# Side-chain preferences of a minibinder against YjcF

The target was YjcF, a bacterial GNAT family acetyltransferase: MKKTSNKSASLTQPTPNVRSKAHYQVKQVRWDSSEAVAIRQVRIAVFVEEQNVPREEEFDAIDPHAYHVVAYDANGQPCGTGRLYPDPFHPEWARIGRMAVLRGARGTGCGAAVMRALLAEAWKQGFRTVVLSAQVHAIGFYQRFGFVPYGAHYLDVNIPHQSMKLVMTHKPDEA

The starting binder was a helical protein of 74 residues: MELTPEEARVEAAKRSIQFFLRWLRERGADDLAREVEEEYRKILSALERGEITVDEFEEAIIDLFFEYRRRFVQ

The predicted pose of the binder on its target:
């Protein structure tokens, strides 16, 4: 079973049809709280069940240290998640990873809501540069937020990836 | 001669902490860098003696980075 070291920055493929935007509430969820089950449920559904990442490899030692968010739909059900942490190779940069949106919520604004919350938190914590590793087919999503590619494509678990960087010169918008 | 996957993981973790030490020193945090270096040497020695696994080494390096990065920004 494939393992990805950067899988959390990649969204699964977009839904086949563009849908109307829905309203999502995005909340911080502490890893050491009972609400962290929502993070695990979304990541298991997307990375383990859909992308075949081994369950024992999906969660890592970064998780207890990262800032996590969960997007909830109108029925209060978790439908998207992502995490933010200082990059160990560039401690003045924030890294976003484990971006995951349930299949039924794709193309409806869920991933954008997660991204806005993470960028707002990065700014609040004093970061101005944010990096991530995008699956190549998802580059367009991140480009809408101003991320630009840097470096060459590379394979992670046999999936092409692209490092991307955003330099924030102004406070990002929140919902 | 190519590294095995485990050797590559160990080398990546070593590089990350060496970069973090330089990053601290460049910002005048010499006391914190000294503490990080002391803790890193203990973790590395434990790996070299076979007292911890590569997985445990990586986790310890990650914990060390986040603990001291947090202290630096406070």
């Amino acid at each position: 079973m494939k393992k990805t070291s950067n899988k959390s920055a990649s969204l699964t493929q977009p839904t086949p049809n563009v849908r109307s935007k829905a309203h999502y509430q995005v909340k911080q969820v502490r890893w050491d709280s009972s609400e962290a089950v929502a993070i695990r449920q979304v990541r298991i559904a997307v990375f383990v069940e859909e992308q075949n990442v081994p369950r024992e490899e999906e969660f890592d030692a970064i998780d207890p240290h990262a800032y996590h968010v969960v997007a909830y739909d109108a029925n209060g059900q978790p439908c998207g998640t992502g995490r933010l942490y200082p990059d160990p190779f560039h401690p003045e940069w924030a890294r976003i990873g484990r971006m995951a949106v349930l299949r039924g919520a794709r193309g409806t604004g869920c991933g954008a809501a997660v991204m806005r919350a993470l960028l707002a938190e990065a700014w609040k914590q004093g970061f101005r540069t944010v990096v991530l590793s995008a699956q190549v087919h998802a580059i367009g999503f991140y480009q809408r937020f101003g991320f630009v590619p840097y470096g060459a494509h590379y394979l992670d678990v046999n999936i092409p990836h692209q490092s991307m960087k955003l330099v924030m010169t102004h406070k990002p918008d929140e919902a | 001669m190519e590294l095995t996957p485990e050797e590559a993981r160990v080398e990546a973790a070593k590089r990350s902490i060496q970069f973090f030490l330089r990053w601290l020193r460049e910002r005048g945090a010499d006391d914190l860098a000294r503490e990080v270096e002391e803790e890193y040497r203990k973790i590395l020695s434990a790996l070299e003696r076979g007292e911890i696994t590569v997985d445990e080494f990586e986790e310890a390096i990650i914990d060390l980075f986040f603990e001291y990065r947090r202290r630096f920004v406070q």

The site centred on the target's Y85 and P86, in a strand, and the following loop from D87 to E92. Beside these lay the loop residues A61, I62 and F127 and the helical H65. The binder's first helix faced F89 through E92, while its third reached from A61 across to F127.

Every structure and binding outcome here came from computation, with nothing measured. Each mutant was built on, and compared with, the best design so far, termed the incumbent. Replacements always refer to the binder.

## The first helix and the target loop

The first mutant carried A13→N, at an alanine with no stable target contact. On this prediction, binding was no different. The asparagine reached the target's M1, but a chain terminus is often mobile and probably offered little anchorage.

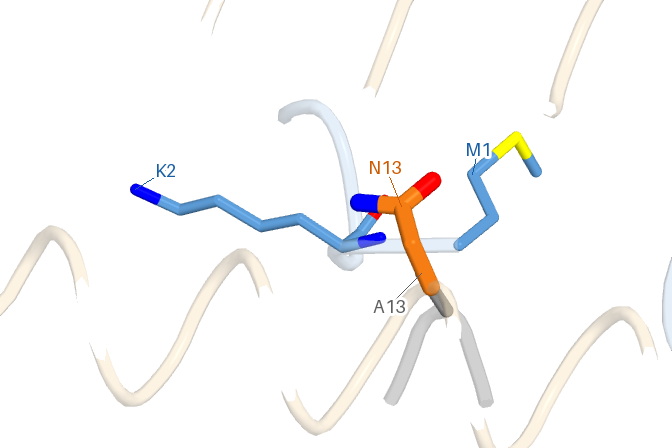
A13→N near the target's M1 and K2, with the old side chain gray, the new one orange and target residues blue. Here and below, any dashes link polar atoms that lie close in one sampled model; some don't hold up in repeat predictions, and the text doesn't count them.

S16→Y enlarged a serine that lay against the target's F89. This mutant was predicted to bind far worse. The tyrosine touched P88 and F89, and the binder's R27 gained a salt bridge to E92, but the third helix lost contact with the target's I62 and D87. The ring may have been too bulky for the space.

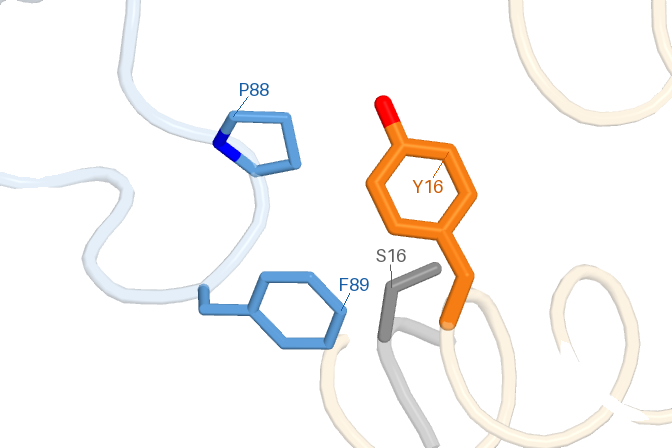
S16→Y with the target's P88 and F89.

## The third helix and the aromatic contacts

I62→F replaced a side chain resting on the target's A61 and I62. The prediction suggested no real difference in affinity. Phenylalanine kept those contacts and added P88, so either hydrophobic residue appeared to suit this patch.

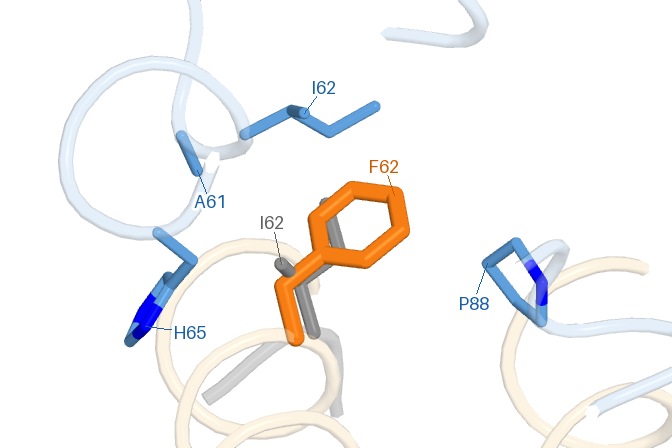
I62→F with the target's A61, I62, H65 and P88.

F66→P removed a ring that met the target's I62, H65, Y85 and P86. Modelled engagement was greatly reduced, and the binder could not be placed reliably. Proline probably both emptied this surface and disturbed the helix, since it cannot donate a backbone hydrogen bond.

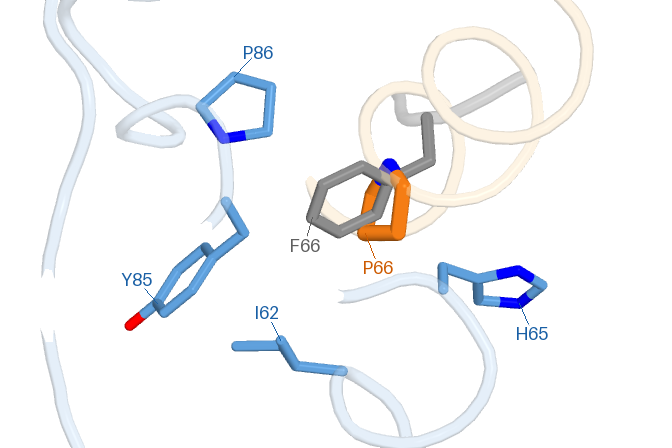
F66→P with the target's I62, H65, Y85 and P86.

F19→H + W23→N + F65→M altered three aromatic residues. F19 had covered the target's F89, H90 and P91; W23 had touched P91 and hydrogen-bonded to E92; F65 had spanned P86 to P88 and P91. The mutant showed much weaker predicted binding, with no dependable bound arrangement. Losing so much ring surface against the prolines was a plausible cause, though no single replacement could be blamed.

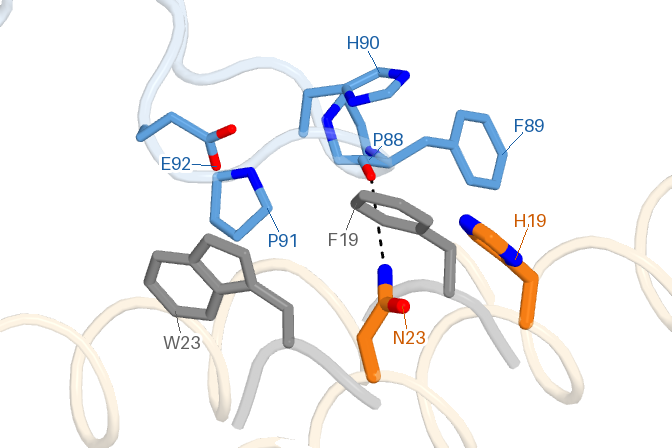
F19→H + W23→N beside the target's P88 through E92.

## Around the target's H65

D63→H changed an aspartate hydrogen-bonded to the target's H65. The calculation left binding about the same. Histidine only grazed H65, which suggested that the bond was dispensable.

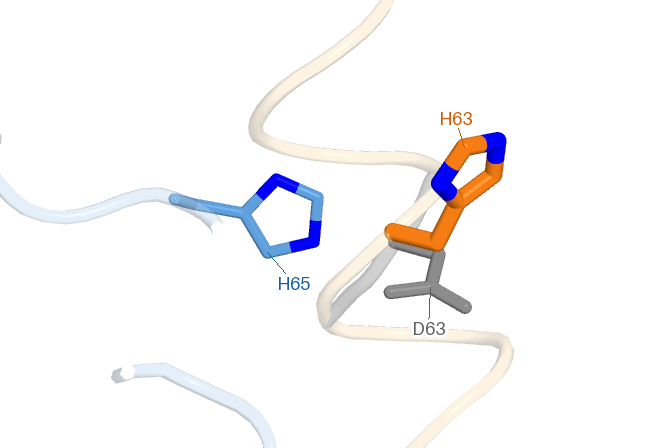
D63→H with the target's H65.

R70→F replaced an arginine in marginal contact with the target's H65. The mutant was expected to bind worse. Phenylalanine settled against P86, while the binder's R69 lost contact with F127, so the new ring may have displaced its neighbour.

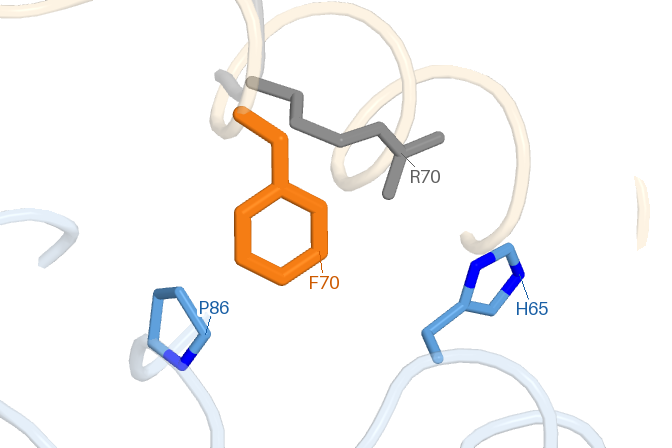
R70→F with the target's H65 and P86.

## The P91 side of the loop

F19→Y + F20→S + E59→N changed the ring over the target's F89 to P91, a second ring on P91, and a glutamate against A61. A large loss of affinity appeared likely. Y19 retained only F89, S20 merely brushed P88, and N59 stayed on A61. The binder's R70 gained a hydrogen bond to H65, but R69 no longer packed against P91. Uncovering that proline may have been the shared cost.

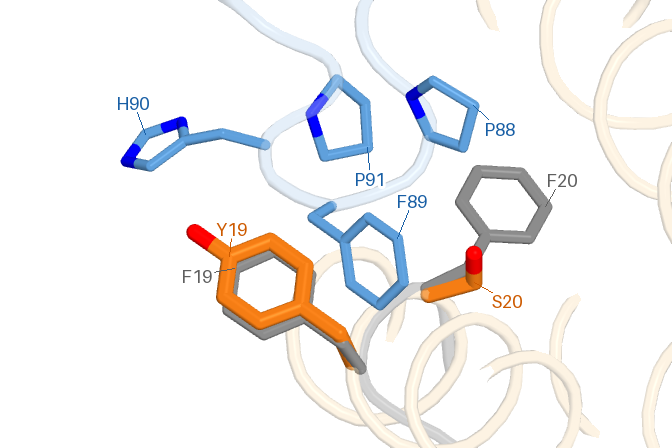
F19→Y + F20→S beside the target's P88 through P91.

R27→Q removed a charge that only skimmed the target's E92. Computed engagement was comparable to the incumbent's. Glutamine made no lasting contact, and the arginine had presumably contributed little.

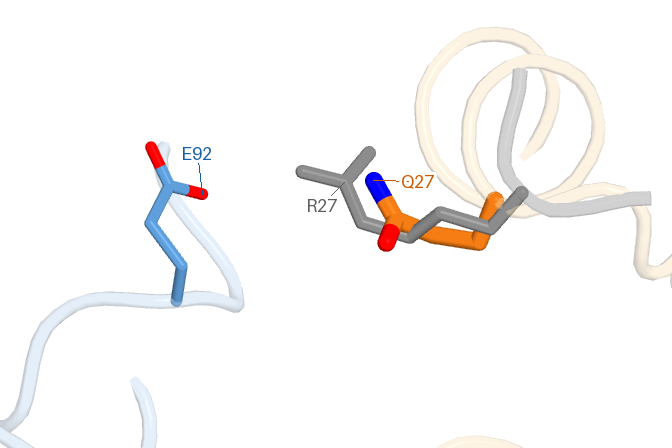
R27→Q with the target's E92.

F19→Y + F20→E + I62→L again changed the rings over P91, along with the isoleucine on the target's A61 and I62. The mutant showed sharply reduced binding in the model. Y19 held F89 and P91, but E20 and L62 made only glancing contacts. The binder's A12 and S16 gained contacts with F89 and P88, respectively, while W23 lost its bond to E92, F65 left D87 and R69 left F127. A carboxylate probably suited the nonpolar P91 poorly, although its effect was not isolated.

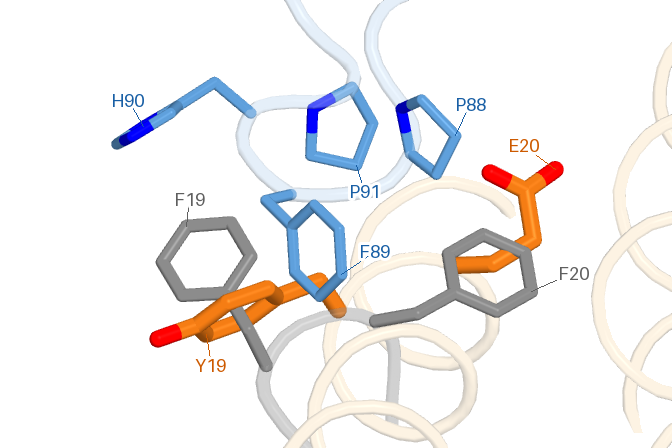
F19→Y + F20→E beside the target's P88 through P91.

## From A61 to the loop backbone

D63→N + F65→W + R69→Y changed the partner of the target's H65, the ring across P86 to P88 and P91, and an arginine that touched P86, P91 and F127 and hydrogen-bonded to the P91 backbone. On this prediction, binding was stronger, and the mutant became the incumbent. N63 still bonded to H65, and Y69 lay against P86 and P91. W65 kept the phenylalanine's contacts and added a hydrogen bond to the P88 backbone. The indole NH, which phenylalanine lacks, offered a plausible explanation, but the credit belonged to the set.

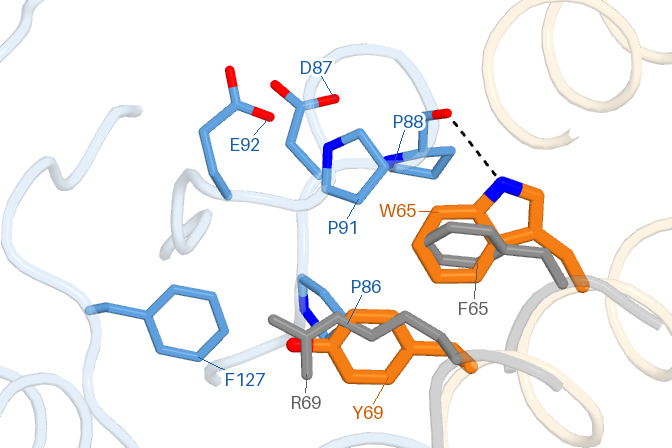
F65→W + R69→Y with the target's P86, D87, P88, P91, E92 and F127.

F20→W + E59→M + R70→E followed. In the new incumbent, F20 lightly touched the target's P91, E59 met A61, and R70 hydrogen-bonded to H65. This mutant was predicted to bind far worse. W20 and the binder's F19 both packed against P91 and M59 kept A61, but E70 lost the target and W65 lost its backbone bond. The added packing apparently did not offset the lost polar contacts.

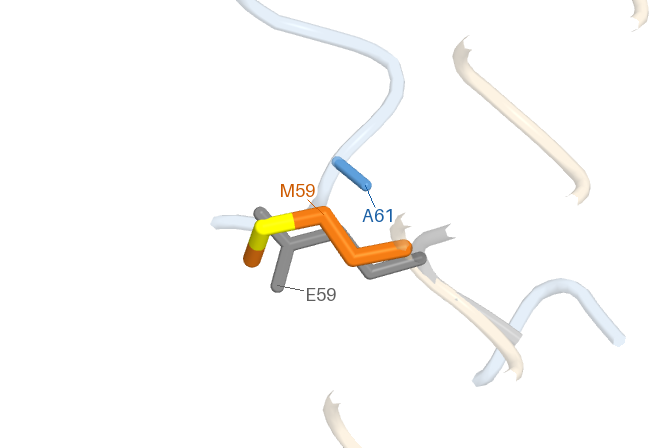
E59→M with the target's A61.

F66→M put a flexible chain in place of the ring on the target's I62, H65, Y85 and P86. The model pointed to a large loss of affinity. Methionine reached only H65 and P86. Although Y69 gained a bond to the P91 backbone, W65 lost D87, P91 and its bond to P88. Because methionine is hydrophobic and favours helices, the result suggested that the ring's shape mattered, perhaps also in positioning W65.

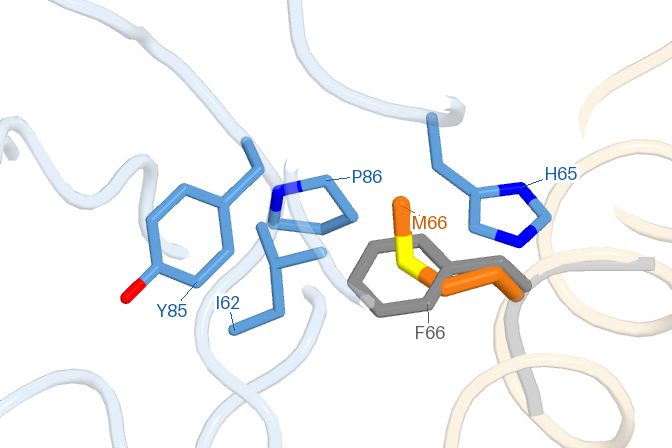
F66→M with the target's I62, H65, Y85 and P86.

E59→W + N63→Q + F66→Q changed the same ring, together with the residues touching the target's A61 and bonding to H65. Predicted engagement fell steeply, and no credible complex emerged. A polar residue at 66 fitted the earlier losses there, though the other replacements may have contributed.

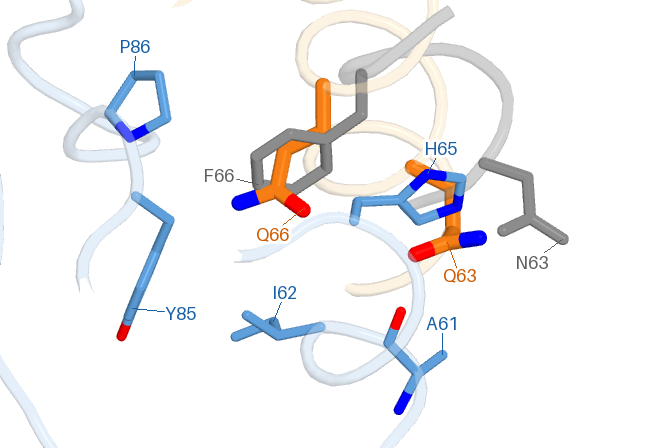
N63→Q + F66→Q with the target's A61, I62, H65, Y85 and P86.

## Facing the target's F89

F19→A truncated a ring that, in the incumbent, touched only the target's F89. The mutant showed improved predicted binding and became the incumbent. Alanine still met F89, while the binder's W23 lost its hydrogen bond to E92. These contacts did not explain the gain; alanine may have eased crowding or stabilised the helix. The result also cautioned against blaming the earlier combined losses on removal of F19.

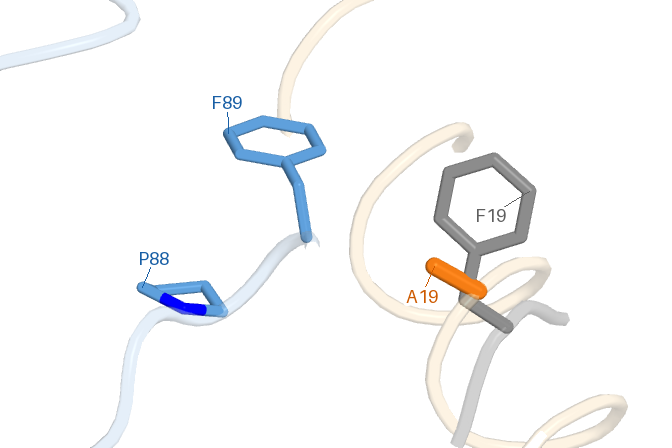
F19→A with the target's P88 and F89.

A8→R + R15→E + R49→A changed an arginine lying against the target's F89 and two residues without stable target contacts, one in the first helix and one in the second. Computed binding was about the same, and the incumbent stood. E15 still touched F89, perhaps through its aliphatic stem, while R8 and A49 remained out of contact.

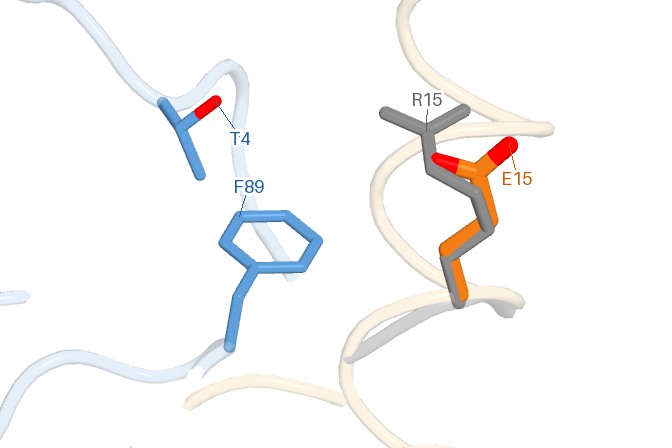
R15→E with the target's T4 and F89.

## The resulting interface

The best design carried F19→A + D63→N + F65→W + R69→Y. It was predicted to bind far better than the starting binder, with a confidently modelled interface.

Its sequence was: MELTPEEARVEAAKRSIQAFLRWLRERGADDLAREVEEEYRKILSALERGEITVDEFEEAIINLWFEYYRRFVQ

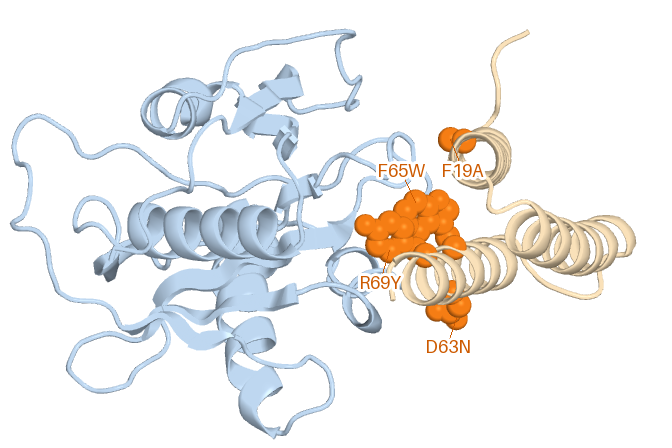
The final complex, with the target pale blue, the binder pale orange and side chains that differ from the start as orange spheres.

The predictions favoured an interface carried by aromatic residues of the binder's third helix. F66 covered the target's H65, Y85 and P86, and every mutant lacking it fared far worse. W65 lay along P86 to P88 and P91 and hydrogen-bonded to the P88 backbone, although it was only tested alongside N63, at H65, and Y69, at P86. Binder position 62 accepted isoleucine or phenylalanine against the target's A61 and I62.

On the first helix, the models preferred small residues at 16 and 19 facing the target's F89, and W23 remained against P91. Binder positions 8, 13, 15, 27 and 49 tolerated the changes tried. The predictions argued against tyrosine at 16, phenylalanine at 70 and loss of the ring at 66 and, less certainly because the replacements came in groups, against changing F20. Additional contact alone was a poor guide, particularly when it came at the expense of the third helix's hold on the target.